The binder, a 69-residue minibinder, covered an exposed strand of a DUF4174 domain-containing protein from Rhodobacterales, together with the helices and loops on either side. This surface mixed hydrophobic side chains with acidic ones. All structures and outcomes here were computed, not measured in an assay.

Target sequence: MADTDNLNDFLWQSRPVVVFADSENDPRFEQQMALLEAQADALAERDIVVLTDTDASLKSPLRNTLRPRGFMIALIGKDGGVKLRKASPWDVRELTRVVDKMPMRQREVRDRREVDAAQE

Starting binder sequence: MRITFRELKARLREAGLPPDASIAYAPQPSARDRRYVDVLDIRADGERRKYRFDVVTGRFEELPLEPFR

A model of the two together, with the target as the first chain:
Amino acid sequence: MADTDNLNDFLWQSRPVVVFADSENDPRFEQQMALLEAQADALAERDIVVLTDTDASLKSPLRNTLRPRGFMIALIGKDGGVKLRKASPWDVRELTRVVDKMPMRQREVRDRREVDAAQE
Amino acid sequence: MRITFRELKARLREAGLPPDASIAYAPQPSARDRRYVDVLDIRADGERRKYRFDVVTGRFEELPLEPFR
Repeated sequence: MADTDNLNDFLWQSRPVVVFADSENDPRFEQQMALLEAQADALAERDIVVLTDTDASLKSPLRNTLRPRGFMIALIGKDGGVKLRKASPWDVRELTRVVDKMPMRQREVRDRREVDAAQE
Repeated sequence: MRITFRELKARLREAGLPPDASIAYAPQPSARDRRYVDVLDIRADGERRKYRFDVVTGRFEELPLEPFR
């Protein structure tokens, strides 16, 4: 909580999905990145930004904030709150379902429908 | 995403812009602008560096940090 500035770049604009591993060669990291890359359209539609941090020895600002142990994936809302953390690779379709249940996401979808209807 | 994370990091290193603690990037939709990937490099000391990767030319352009967003 003391170092919240490292995620302020994304506040109210994007939903950070942060993937930690001790090495970029961790098979769980490789699996998670492949899953995210396969769903790029779905992530972009939901304003998701991917952050990676694969060197625990650097003691990065994100590690001070989120305190991972080994592999971890975290979803951060546009409000800066941690919405979910998992210590194993996460199915991106389930990740998008979690996002779709958020009130702010539901508002975004409604607002887009109103804009689309006005233009049709 | 058109470029994998591993490829993006390799290109940063080749360009003399080795990433530090954390890298952030936005996924690129398959049907939209395929040319650019914006990258935020968050350094261990908290410094931010922002780049635009041109997937056509293979080159990075350093972008100014946005003071207001």

In the starting design, the binder's first strand paired with the target strand through backbone hydrogen bonds at target V50 and T52. Its first helix lay against target F29 and M33 and formed salt bridges with target E24 and E30. Each candidate was made from the running best, initially this design, and compared with it.

## Candidate 1: A21M and P29W

The predicted verdict on A21M with P29W was greatly reduced binding. Binder A21, in the first strand, had rested against target S60, and binder P29, in the following loop, against target A44. The candidate could not be placed reliably, so crowding by the larger side chains was only a possible explanation. The starting design was kept.

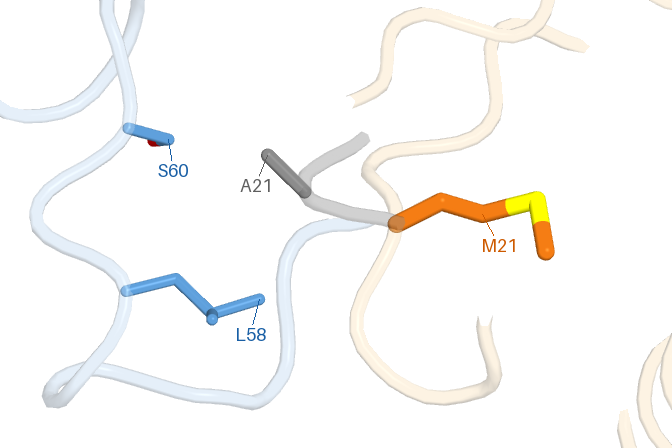
A21M laid onto the earlier design's pose, with the old side chain in gray, the new one in orange and target L58 and S60 in blue. The close-ups each come from a single predicted structure, whose polar contacts are dashed; only those that persist from model to model count as bonds in the text.

## Candidate 2: Y25L and A44L

The binder was changed by Y25L and A44L, and predicted binding was impaired. In the first strand, Y25 had packed against target M33 and V50 and made a backbone hydrogen bond with V50. Leucine only grazed them and lacked that bond, suggesting a looser strand pairing. Binder loop position 44 remained marginal near target L58 and P61. Neither mutation was retained.

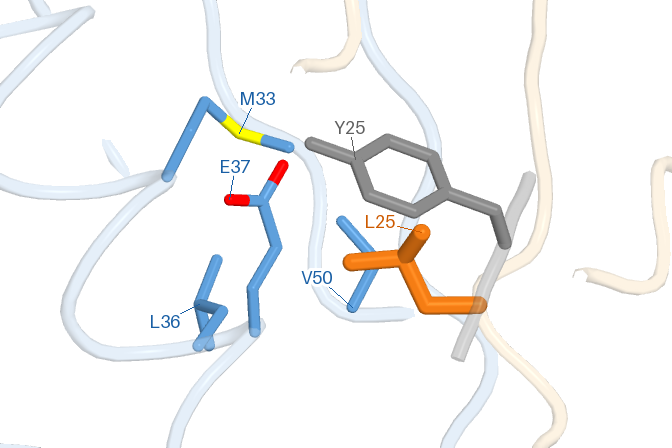
Y25L near target M33, L36, E37 and V50, with the old binder laid onto the new pose.

## Candidate 3: F5L and A24F

F5L with A24F was expected to weaken the complex severely. In the binder's helix, F5 had contacted target F29, M33 and T52, while A24, on its strand, met target F10 and L51. Leucine may have underfilled the first site and phenylalanine overfilled the second, but no dependable pose emerged to show this. The pair was discarded.

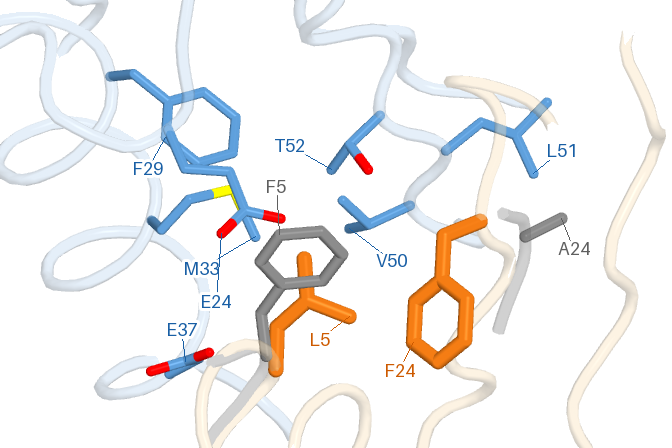
F5L and A24F with target residues including F29, M33, L51 and T52.

## Candidate 4: A21K and A24V

On this prediction, A21K with A24V would make binding much weaker. Both mutations enlarged strand alanines that faced the target, A21 at target S60 and A24 at target F10 and L51. Limited room beside the paired strands was a plausible cause, although the candidate's position on the target was uncertain. The running best did not change.

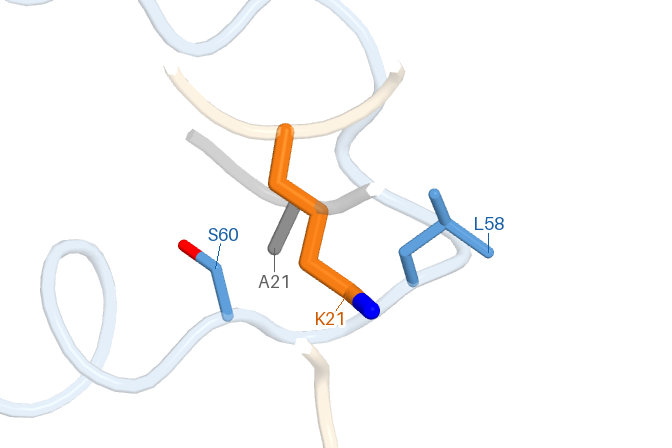
A21K beside target L58 and S60.

## Candidate 5: D20G and S30G

D20G and S30G modified the binder's loops, and its computed affinity held about steady. D20 had only brushed target L58, whereas S30 had hydrogen-bonded to target D41. Neither glycine kept a stable contact. Binder R13 also lost its salt bridge to target E24, while binder A21 gained packing against target L58. The lost contacts therefore appeared dispensable or offset. The starting design remained the running best.

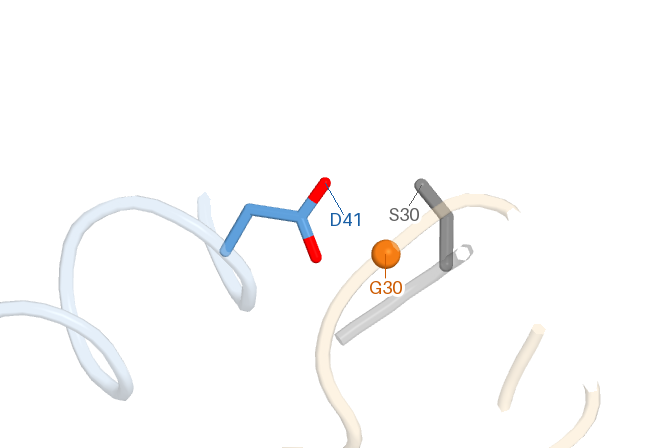
S30G beside target D41.

## Candidate 6: F5W and I23L

For F5W with I23L, the predicted verdict was greatly improved binding. Tryptophan preserved the helix's contacts with target F29, M33, E37 and T52, extended to E24 and T54, and added a hydrogen bond to T52. Binder L23 kept the backbone pairing with target T52, and binder R6 replaced K9 in a salt bridge to target E24.

The indole, broader than a phenyl ring and able to donate a hydrogen bond, was the likelier contributor, although neither mutation was tested alone. Both were carried forward in the new running best.

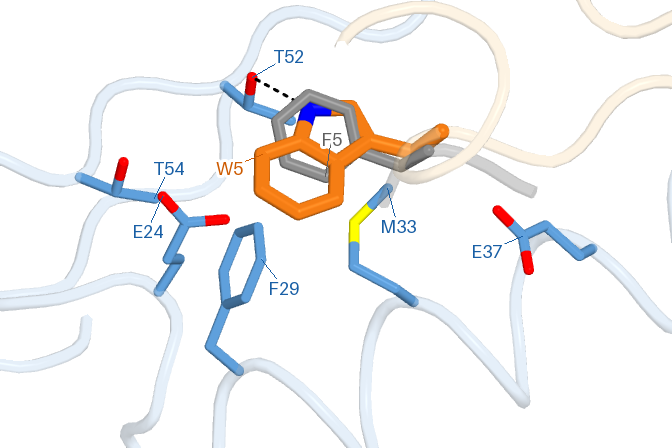
F5W among target E24, F29, M33, E37, T52 and T54.

## Candidate 7: A21V and R69N

A21V and R69N were introduced, and a large impairment of modelled binding followed. Valine touched target L58 and S60, as alanine had. The binder's last residue, previously without a stable partner, lightly met target Q13 as asparagine. These contacts did not explain the loss, and the pair was dropped.

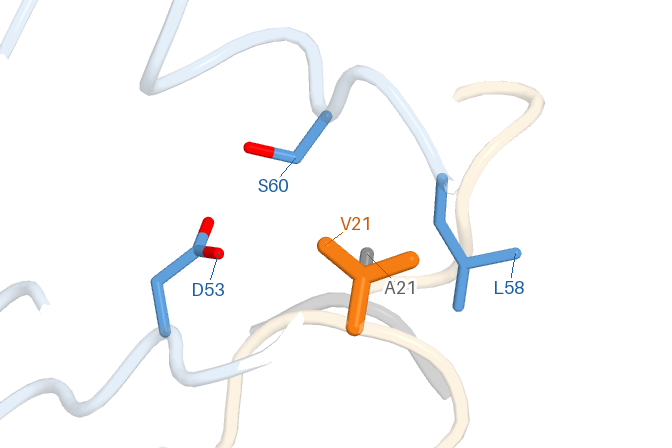
A21V beside target D53, L58 and S60.

## Candidate 8: Q28P and K50R

Q28P with K50R was expected to strengthen the complex. In the loop after the binder's first strand, Q28 had only skimmed target A40 and D41, but proline settled against target A40, L43, A44 and V50. Its compact, nonpolar ring plausibly suited this hydrophobic patch and stiffened the loop. Position 50, in the binder's third strand, had no lasting target contact before or after, though an indirect contribution remained possible.

Binder Y25 also took over from W5 in packing against and hydrogen-bonding to target T52. This candidate became the running best.

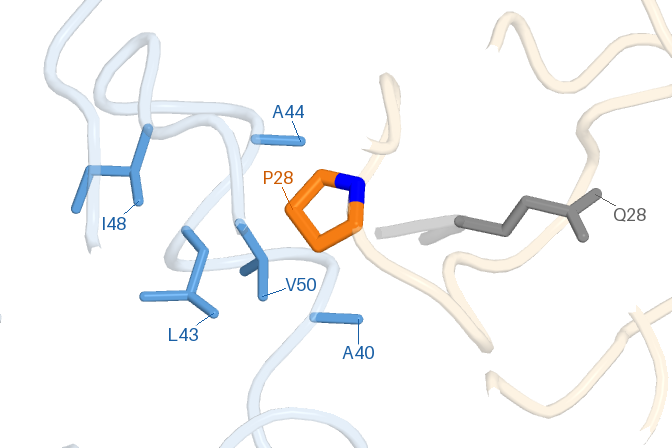
Q28P near target A40, L43, A44, I48 and V50, with the old binder laid onto the new pose.

## Candidate 9: R13I and A26I

As modelled, R13I with A26I would make binding far weaker. The binder's helix lost the salt bridge from R13 to target E24, while strand residue I26 added only a glancing contact with target F10 to that with V49. Binder A24 no longer packed against target F10, suggesting that the branched neighbour disturbed the strand. Candidate 5 had lost the same salt bridge without evident cost. Neither mutation was kept.

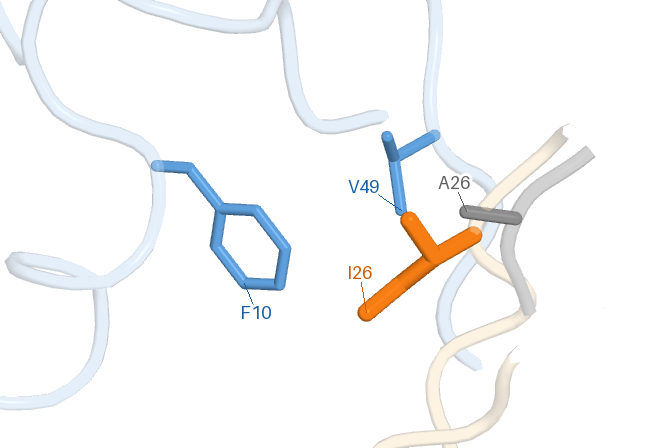
A26I beside target F10 and V49.

## Candidate 10: A21V and P28K

With A21V and P28K, the binder's predicted affinity fell sharply. Valine again retained contact with target L58 and S60. Lysine gave up proline's hydrophobic patch and merely grazed target A40, consistent with a poor match between a flexible, charged side chain and a nonpolar surface. Either mutation could have contributed, and both were discarded.

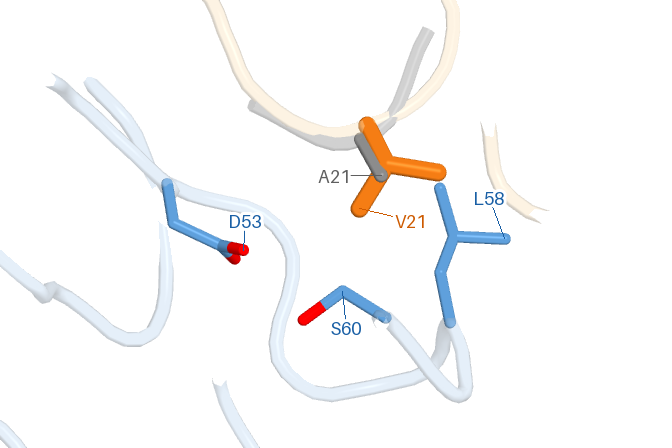
A21V with target D53, L58 and S60.

## Candidate 11: P28L and A31R

The computed verdict on P28L with A31R was reduced binding. Leucine contacted target A40, D41 and A44 but missed L43 and V50, suggesting that hydrophobicity alone could not replace proline's shape. In the same binder loop, arginine lost the contact that A31 had made with target A40. The running best stood.

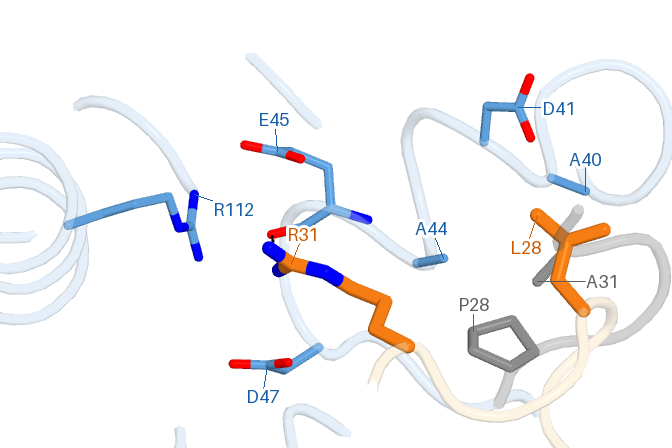
P28L and A31R near target residues including A40, D41 and A44, with the old binder laid onto the new pose.

## Candidate 12: R32E and P67I

The binder was changed by R32E and P67I, and predicted binding was heavily impaired. Both loop positions disengaged: R32 had packed against target D41 and made a backbone hydrogen bond to it, and P67 had leaned on target Q13. Glutamate may have been repelled by the acidic surface, but its effect could not be separated from that of P67I. The pair was not retained.

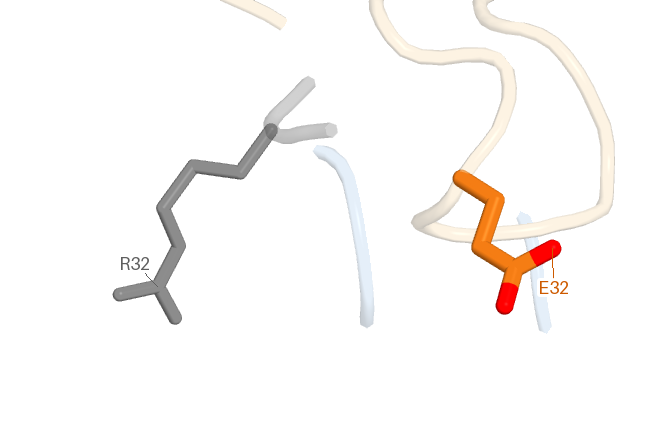
R32E with the old binder laid onto the new pose and no target residue close enough to be drawn.

## Candidate 13: A24L and R32H

A24L with R32H was expected to weaken the complex substantially. Leucine kept alanine's contacts with target F10 and L51 and added V49, but neighbouring binder Y25 lost its packing against target V50 and its hydrogen bond to T52. The extra bulk may have shifted the strand. Histidine also failed to maintain the loop's hold on target D41. Both mutations were dropped.

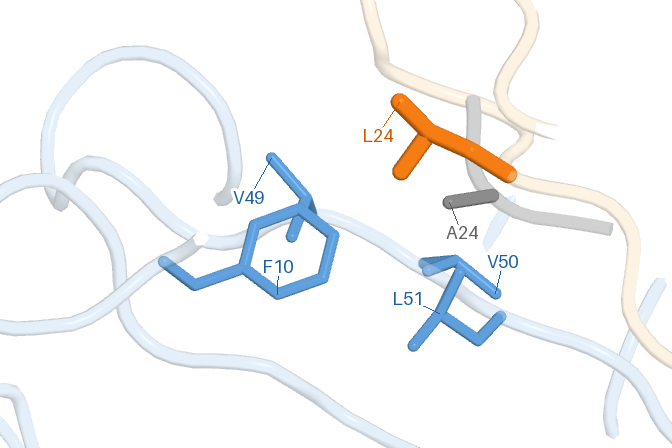
A24L beside target F10, V49, V50 and L51.

## Candidate 14: L23R and P27G

On this prediction, L23R with P27G would make binding much weaker. Arginine preserved the strand's backbone bond to target T52, and binder position 27 exchanged a faint contact with target A44 for one with V49. However, binder Y25 lost its contacts with target T52, and binder P28 with target V50. A more flexible loop or a poorly accommodated charge could have been responsible. Neither mutation was carried forward.

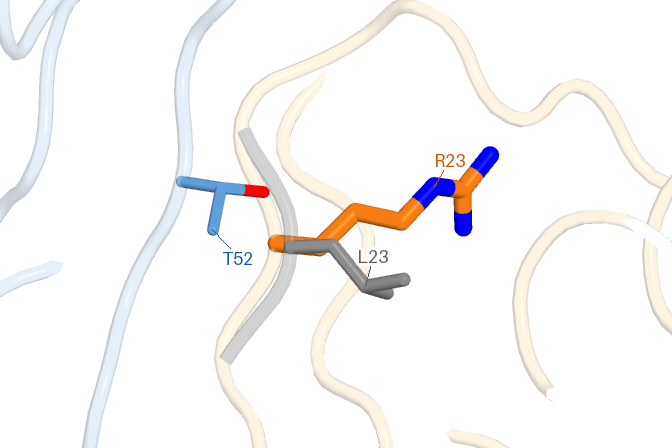
L23R beside target T52.

## Candidate 15: L23F and P28N

L23F and P28N modified the binder, and its computed affinity fell. Phenylalanine maintained the backbone pairing with target T52, but asparagine left the patch formed by target A40, L43, A44 and V50, probably because a polar amide offered little to that surface. Binder S22 also lost its hydrogen bond to target D53. The running best was unchanged.

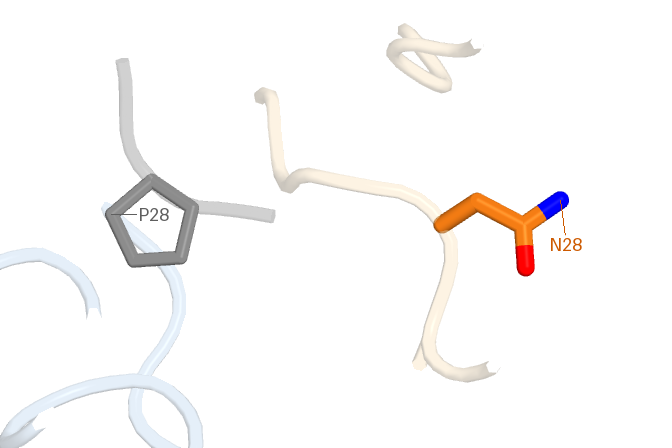
P28N with the old binder laid onto the new pose and no target residue near enough to be drawn.

## Candidate 16: Y25P and P28S

The predicted verdict on Y25P with P28S was greatly reduced binding. Binder Y25 had paired with the backbone of target V50, and binder P28 had covered the adjacent hydrophobic patch. Proline lacks a backbone amide hydrogen and could have disrupted the pairing, while serine offered little nonpolar surface. Without a reliable pose, both explanations remained inferences. The pair was discarded.

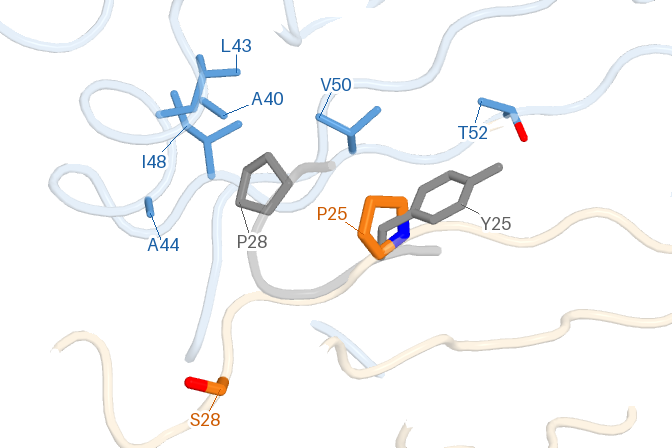
P28S and Y25P laid onto the earlier design's pose, near target A40, L43, A44, I48, V50 and T52.

## Candidate 17: T4H and S22H

T4H and S22H were introduced, and a large impairment of predicted binding followed. Just before the binder's helix, histidine only skimmed target E37, against which threonine had packed. On the strand, H22 kept serine's contacts with target D53 and L62 and added packing and a hydrogen bond to S60. Binder A21 meanwhile lost contact with target S60, and binder Y25 with target T52, suggesting that the new contacts displaced existing ones. Neither mutation was kept.

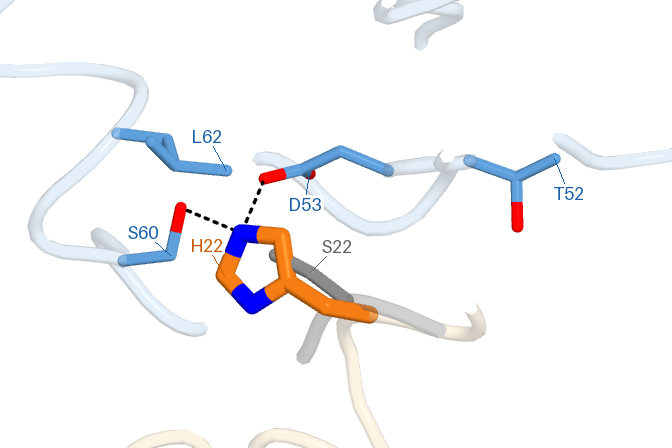
S22H among target T52, D53, S60 and L62.

## The final design and the target's preferences

The overall best was candidate 8, which carried F5W, I23L, Q28P and K50R. Its interface was confidently modelled, and its predicted binding was far stronger than that of the starting design.

Final binder sequence: MRITWRELKARLREAGLPPDASLAYAPPPSARDRRYVDVLDIRADGERRRYRFDVVTGRFEELPLEPFR

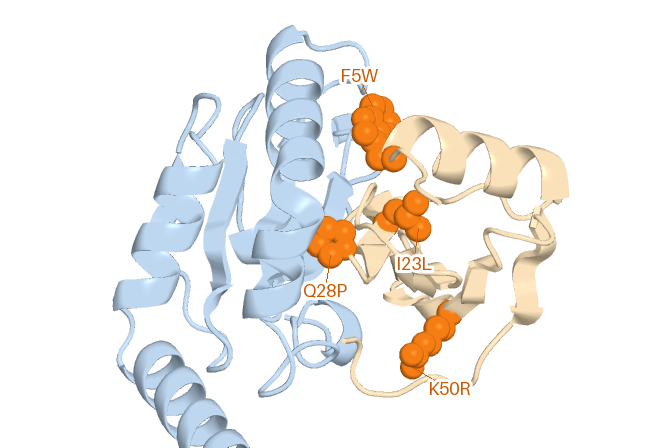
The whole final complex, with the target in pale blue, the binder in pale orange and side chains that differ from the start as orange spheres.

The predictions favored a binder strand paired with target V50 and T52 through L23 and Y25, with a hydrophobic anchor on the helix and another in the loop. The preferred helix anchor was a large aromatic, W5, against target F29 and M33. The preferred loop anchor was a compact, rigid proline, P28, against target A40, L43, A44 and V50. Tyrosine suited binder position 25, whose hydrogen bond to target T52 was lost in every later candidate that could be placed.

Around this core, the best design met acidic target residues with basic ones: binder R6 with target E30, K9 and R13 with E24, R32 with D41, R48 with D9, and R69 with D47.

The predictions also favored small side chains at binder positions 21, 22, 24 and 26, since every candidate that enlarged one fared much worse, even when it added contacts. Because mutations came in pairs, these preferences were inferred and not isolated. On that evidence, the changes to avoid were added bulk at those small strand positions, loss of the aromatics at 5 and 25, replacement of P28, and removal of the arginine facing target D41.